User: What surface does this minibinder cover on its target, a thioredoxin-like fold domain-containing protein from unclassified Candidatus Bathyarchaeota?

Target: MELKVFTLPTCSVCPVAKTIALEVAEEFGIDYREVNMAMKDGLDEGVAFDILSTPSIAIDDEVIAKGRLVSKERLVEEVKKRVERWRERASKEEALVP

Starting binder: NPHSKYSKKEMEDLLERVVKILLREENFKDPQVQASAYQILGVLLKNAEDPQDFLKALKKLIKKVKKNPDYEDQYKFLKKFYKDAKKALQ

The predicted pose of the binder on its target:
């Protein structure tokens, strides 16, 4: 599971978004990555997600917010829901193994 | 590689996608999208293998956008970027 923050160098609120996302990623023990859209690879990824505003937040391949600062509380809820779904899936798969 | 340039086809495909996203009113009406898109178009130009191919591709898309009066604001935005980009390359 990876928490991504899409940024541009001119994005004044992006440092706050990165701090929040890093803190949440550390709390859940998940990966954190900044996707800098001023770099070729970052632009490729941002456009693939239809992102034209920053900061934007994604968990794996799902965009959580475009062009909005997301509170730590809200981001914790979104990550928590996905961790819980993953645990439930893993439990069902283990129960199916003879 | 962060220093790799877009081929002509890669640049044209990405440029078309950026313009299509801007043509959607829910995106363009947001001033933050307009500001970010201006910079994203600049990044695409900077990483294009040949900046003149970027200008030619953008000009063609602007002509298509001009044909639909619902896109007048997007047309003005793209035309301003085109003029700024052309000036910066001289």
């Amino acid at each position: 599971m990876e928490l991504k923050v899409f940024t541009l160098p001119t994005c004044s609120v992006c440092p706050v978004a990165k701090t929040i996302a890093l803190e949440v990623a550390e709390e859940f023990g998940i990966d954190y990555r900044e996707v800098n859209m001023a770099m070729k690879d970052g632009l490729d990824e941002g456009v693939a997600f239809d992102i034209l505003s920053t900061p934007s937040i994604a968990i794996d391949d799902e965009v959580i917010a475009k062009g909005r600062l997301v509170s730590k509380e809200r981001l914790v809820e979104e990550v928590k829901k996905r961790v819980e779904r993953w645990r439930e899936r893993a439990s069902k798969e283990e129960a199916l193994v003879p | 590689n962060p220093h790799s340039k877009y081929s002509k086809k890669e640049m044209e495909d990405l440029l078309e996608r950026v313009v299509k996203i801007l043509l959607r009113e829910e995106n363009f009406k947001d001033p933050q999208v307009q500001a970010s898109a201006y910079q994203i178009l600049g990044v695409l130009l900077k990483n294009a293998e040949d900046p003149q191919d970027f200008l030619k591709a953008l000009k063609k898309l602007i002509k298509k956008v001009k044909k639909n009066p619902d896109y007048e604001d997007q047309y003005k935005f793209l035309k301003k970027f085109y003029k700024d980009a052309k000036k910066a390359l001289q």

Expert: It covers a target helix running through Lys40, Leu43, Asp44 and Val47, the loop from Asp50 to Thr54, and a neighbouring loop around Leu8 and Thr10. The 90-residue binder meets them mainly with its first two helices and its N-terminal loop. Every structure and outcome here is computed, and none is measured in a laboratory. Each mutant is compared with the reference, meaning the best design so far.

User: What does I40Y do in the binder's second helix?

Expert: I40Y is predicted to be very harmful. Ile40 rests against the target's Met37, Leu43 and Leu52, while the tyrosine mutant has no reliable placement on the target. A large ring with a polar tip probably fits this hydrophobic patch poorly.

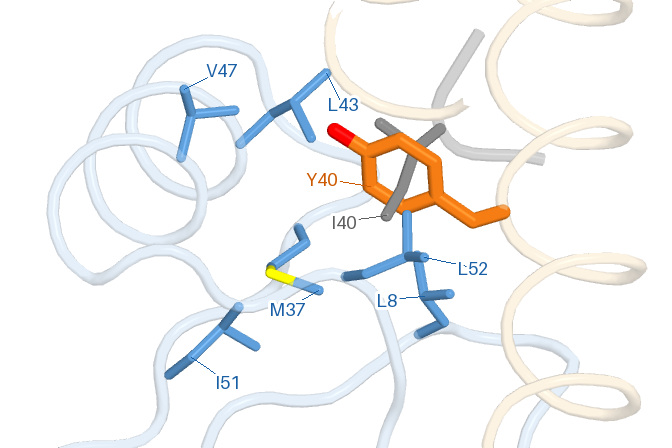
I40Y, with the old side chain gray, the new one orange and target residues blue, including Met37, Leu43 and Leu52. In every panel, a dashed line is a polar contact in that particular model; only those that persist from model to model count as bonds in the text.

User: And R17I, in the first helix?

Expert: The modelled interaction gets much weaker. Arg17 hydrogen-bonds to the backbone of target Val47 and Ala48 and forms a salt bridge with Asp50. An isoleucine side chain can do neither, which may explain why no convincing complex emerges.

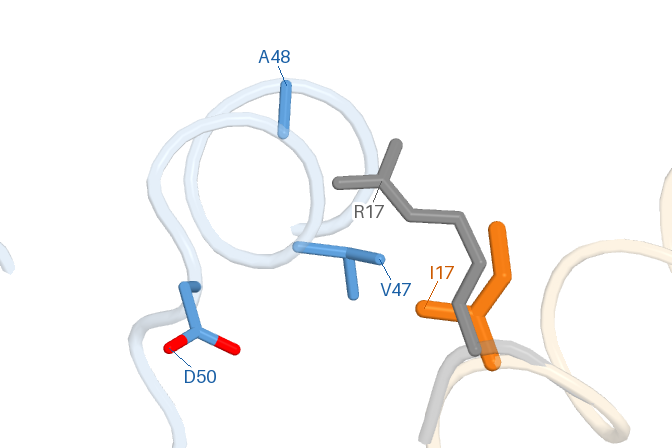
R17I beside target Val47, Ala48 and Asp50.

User: How does Q39E fare, in the second helix?

Expert: This mutant is expected to be a stronger binder and becomes the reference. Glu39 keeps the glutamine's packing and hydrogen bond with target Thr10 and also reaches Leu8. Elsewhere, binder Glu10 pairs with target Lys40, binder Ile40 trades Met37 for Leu8, and binder Tyr6 lets go of Asp44. The gain may come from fuller coverage of the Leu8 loop.

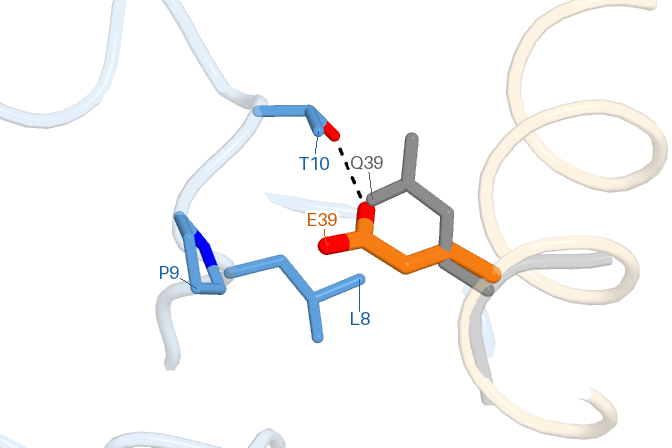
Q39E beside target Leu8, Pro9 and Thr10.

User: What about E39N at the same position?

Expert: E39N is predicted to be harmful, so Glu39 stays. Asparagine still hydrogen-bonds to target Thr10 but loses the packing against Leu8 and Thr10, probably because it is shorter.

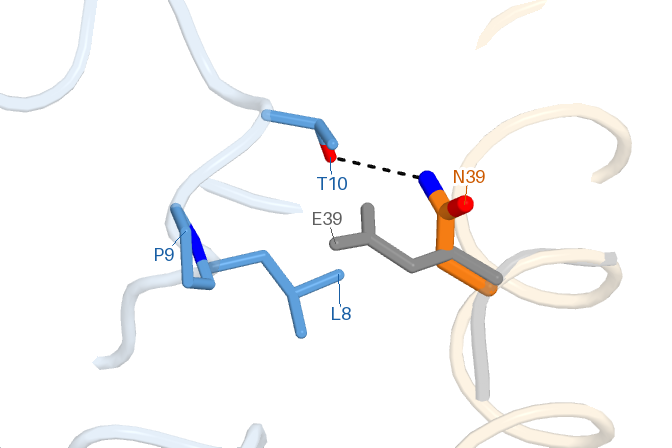
E39N with target Leu8, Pro9 and Thr10.

User: What happens with Q32N, earlier in that helix?

Expert: The modelled interaction gets stronger, and Q32N is carried forward. In the reference, Gln32 only grazes the target, whereas Asn32 hydrogen-bonds to the backbone of Thr54 and Gly67. Here the shorter side chain seems to put its amide at a more suitable distance.

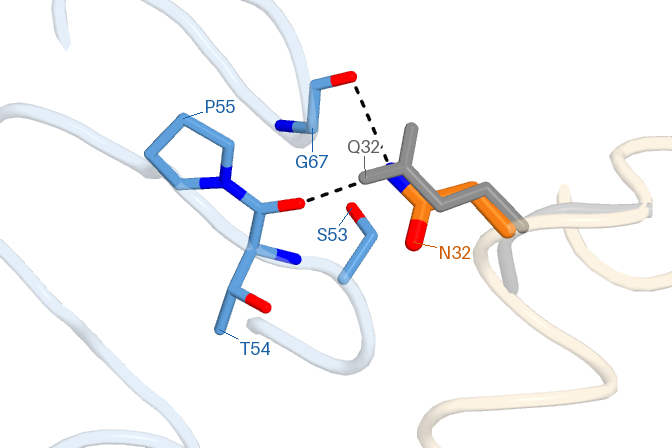
Q32N near target Ser53, Thr54, Pro55 and Gly67.

User: And I21R, in the first helix?

Expert: The mutant is expected to be a much stronger binder, making Q39E+Q32N+I21R the reference. Like isoleucine, Arg21 lies against target Asp50 and Leu52, but it adds a hydrogen bond to the Asp50 backbone. Its long stem plausibly preserves the packing while its tip bonds, despite the like charge of target Lys66 nearby. Other contacts shift too: binder Tyr6 regains Asp44, for instance, while binder Glu10 loses Lys40.

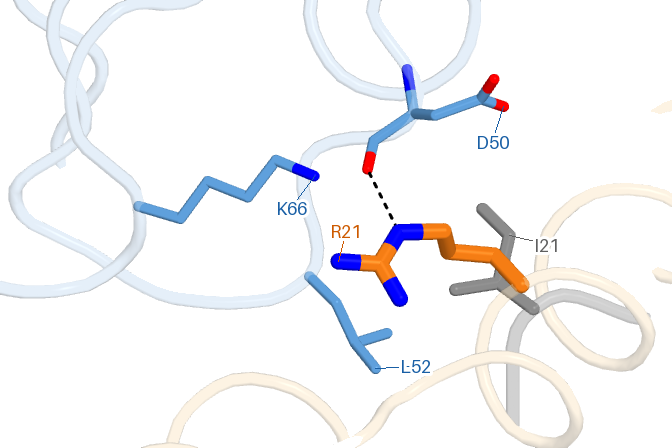
I21R beside target Asp50, Leu52 and Lys66.

User: What does S4Q do in the N-terminal loop?

Expert: It is predicted to be harmless, and the reference stands. Either residue only brushes target Lys40, and a new contact between binder Asn47 and that lysine brings no evident benefit.

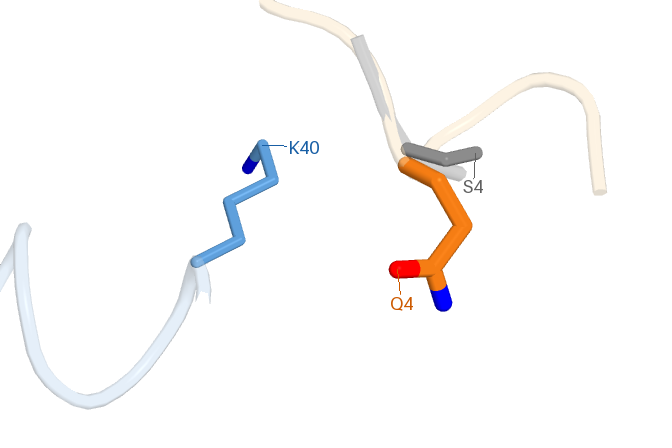
S4Q near target Lys40.

User: How about S36N, in the second helix?

Expert: A much weaker binder is expected. Ser36 sits against target Ser53 and hydrogen-bonds to the Thr54 backbone. Asparagine keeps these contacts, touches Leu8 and adds a bond to Thr54. However, binder Arg17 loses its bonds to Ala48 and Asp50, and binder Val18 leaves Val47. The extra bulk may shift the first helix away from its partners.

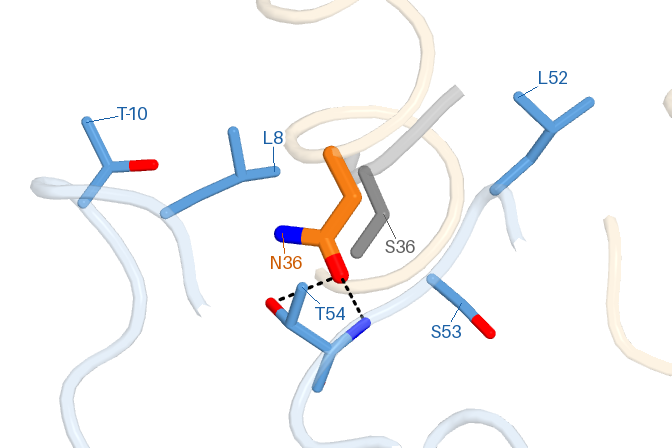
S36N among target Leu8, Ser53 and Thr54.

User: And H3Q, near the N-terminus?

Expert: The modelled interaction stays about the same, so His3 remains. Neither residue has a lasting contact with the target, although binder Asn47 again meets target Lys40.

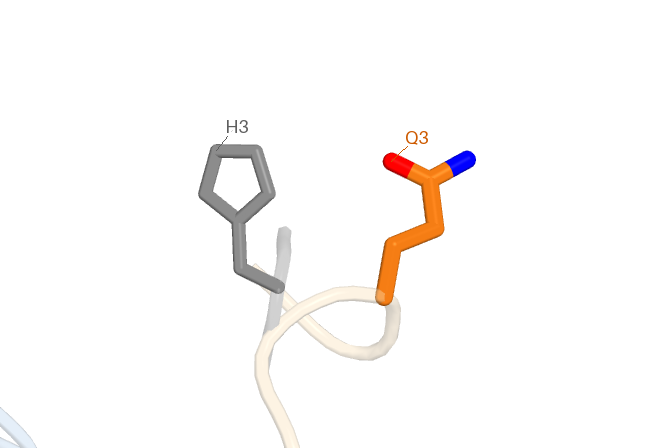
H3Q, with no target residue close enough to draw.

User: What about H3F?

Expert: H3F is predicted to be harmless, and it is not adopted. Like histidine, the phenylalanine ring finds no steady partner on the target.

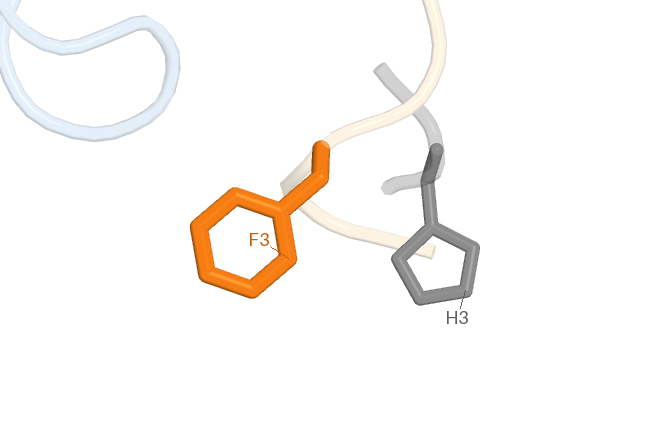
H3F, with no target residue in drawing range.

User: What does K5Q do in the same loop?

Expert: The mutant is expected to bind about as well as the reference, which stays. Both side chains merely skim target Lys40, so removing the positive charge appears to matter little.

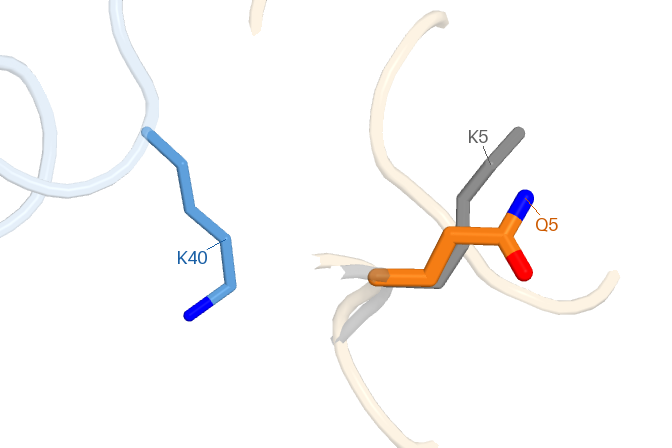
K5Q near target Lys40.

User: And V33A, in the second helix?

Expert: The modelled interaction gets weaker. Valine and alanine both make only glancing contact with target Leu52 and Ser53, so the local contacts do not explain it. The effect may be indirect: binder Asn32 loses its bond to Gly67, binder Glu25 leaves Leu52, and the salt bridge with target Asp50 passes from Arg17 to Arg21.

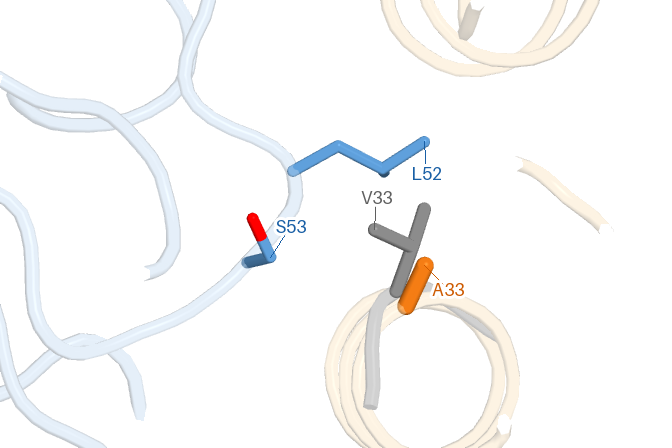
V33A beside target Leu52 and Ser53.

User: How does H3E fare?

Expert: Predicted binding is essentially unchanged, as is the reference. Glutamate, like histidine, holds no steady contact with the target, so a negative charge seems to offer nothing here.

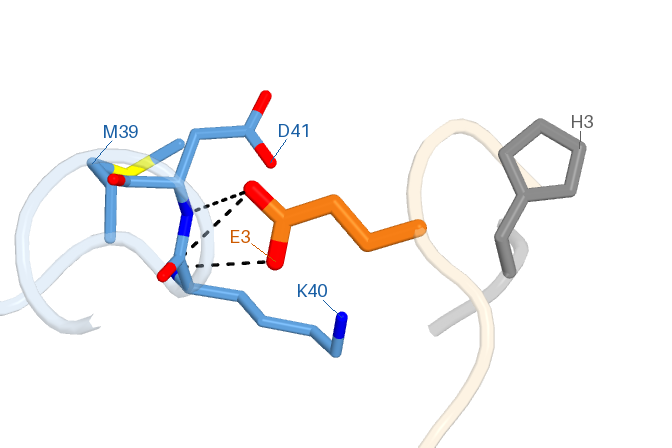
H3E with target Met39, Lys40 and Asp41.

User: What about Y6M, further along that loop?

Expert: This replacement is predicted to be very harmful. Tyr6 lies across target Lys40, Leu43 and Asp44, hydrogen-bonding to Asp44 and the Lys40 backbone. Methionine retains only the packing against Lys40. Binder Arg17 also loses its hydrogen bonds and salt bridge, though binder Glu10 regains Lys40. The ring and hydroxyl probably anchor this end of the interface.

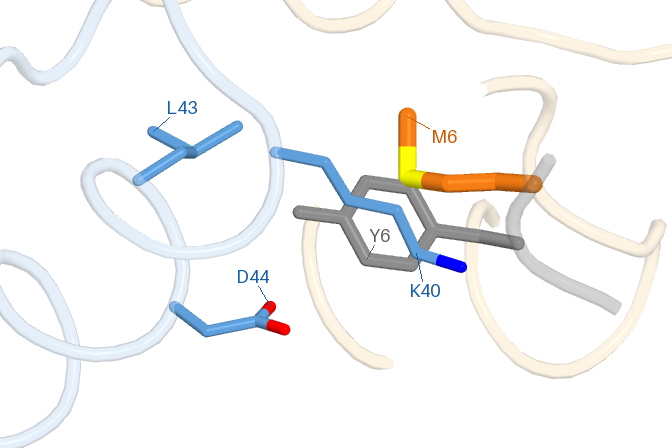
Y6M beside target Lys40, Leu43 and Asp44.

User: And L14W, in the first helix?

Expert: The modelled interaction is about as strong as before, so Leu14 stays. Tryptophan keeps the leucine's contact with target Val47 and adds a hydrogen bond to Asp44, while binder Tyr6 loses its bond to the Lys40 backbone. The gain and loss may cancel.

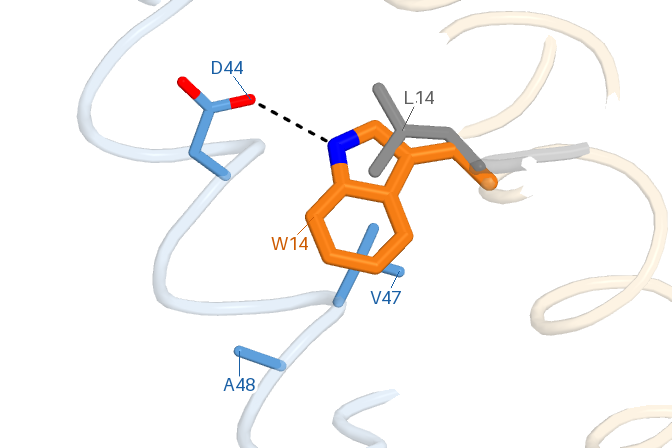
L14W near target Asp44, Val47 and Ala48.

User: What does S36M do?

Expert: S36M is expected to give a far weaker binder. Serine fits against target Ser53 and bonds to the Thr54 backbone, but the methionine mutant cannot be placed with confidence. Its longer side chain probably lacks room.

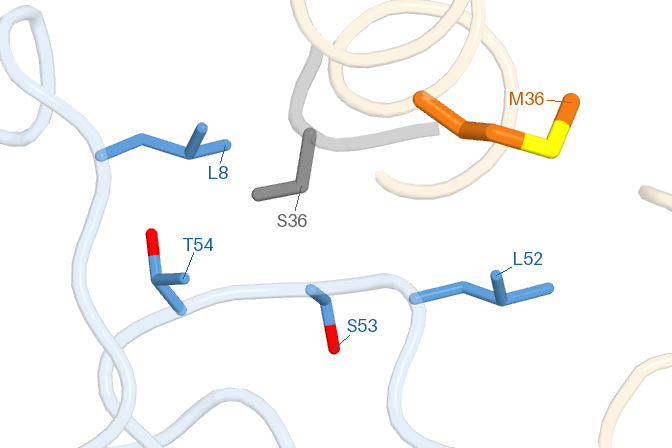
S36M among target Leu8, Leu52, Ser53 and Thr54.

User: And S36A?

Expert: It too is predicted to be very harmful. No dependable bound arrangement appears, so its contacts cannot be compared with the serine's at target Ser53 and Thr54. Alanine is essentially serine without the hydroxyl, which suggests that the position needs that group as well as small size.

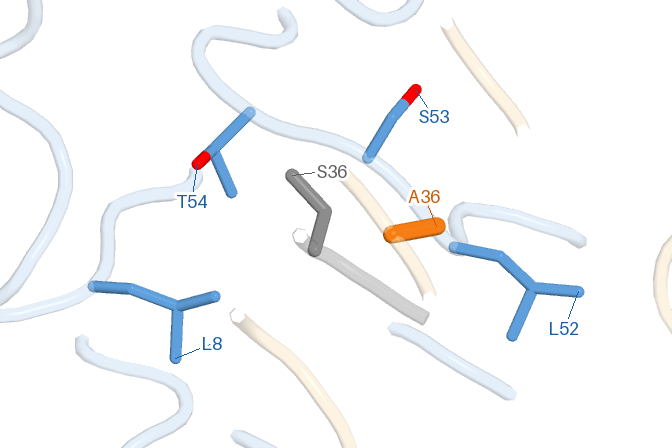
S36A among target Leu8, Leu52, Ser53 and Thr54.

User: What happens with R17E, in the first helix?

Expert: The modelled interaction gets weaker. The arginine's bonds to target Val47, Ala48 and Asp50 give way to a faint touch on Val47, and binder Val18 and Glu25 lose their packing. Binder Arg21 takes over the Asp50 salt bridge, which may soften the loss. R17I comes from a design without Arg21, so the two replacements are not directly comparable.

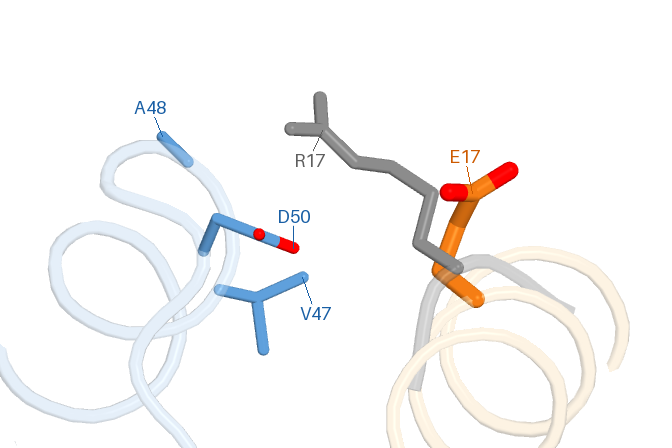
R17E beside target Val47, Ala48 and Asp50.

User: Which design is best overall?

Expert: It is Q39E+Q32N+I21R, which has a confidently predicted interface and is expected to be a much stronger binder than the starting design.

Final binder: NPHSKYSKKEMEDLLERVVKRLLREENFKDPNVQASAYEILGVLLKNAEDPQDFLKALKKLIKKVKKNPDYEDQYKFLKKFYKDAKKALQ

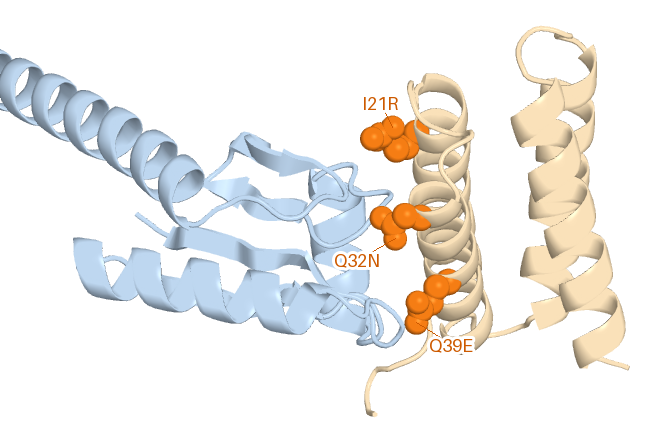
The final complex, with the target pale blue, the binder pale orange and the side chains changed by Q39E+Q32N+I21R as orange spheres.

User: What does this target want from a binder?

Expert: The predictions favor a hydrophobic centre surrounded by side chains that hydrogen-bond to the target's exposed backbone. In the centre, binder Leu14, Val18, Leu22, Ile40, Val43 and Leu44 cover target Leu43, Val47 and Leu52, though only positions 14 and 40 are varied here.

Around it, they favor tyrosine at binder position 6 for target Lys40 and Asp44, and arginines at 17 and 21 for the stretch from Val47 to Asp50. On the second helix, they favor asparagine at 32 and serine at 36 for the target's Thr54 backbone, and glutamate at 39 for Leu8 and Thr10.

They argue against replacing binder Tyr6, Arg17 or Ser36, shortening Val33 or Glu39, or putting tyrosine at 40. Binder positions 3 to 5 tolerate the replacements tried, and position 14 accepts tryptophan, all without predicted gain. An added contact is best judged together with what it costs elsewhere in the interface.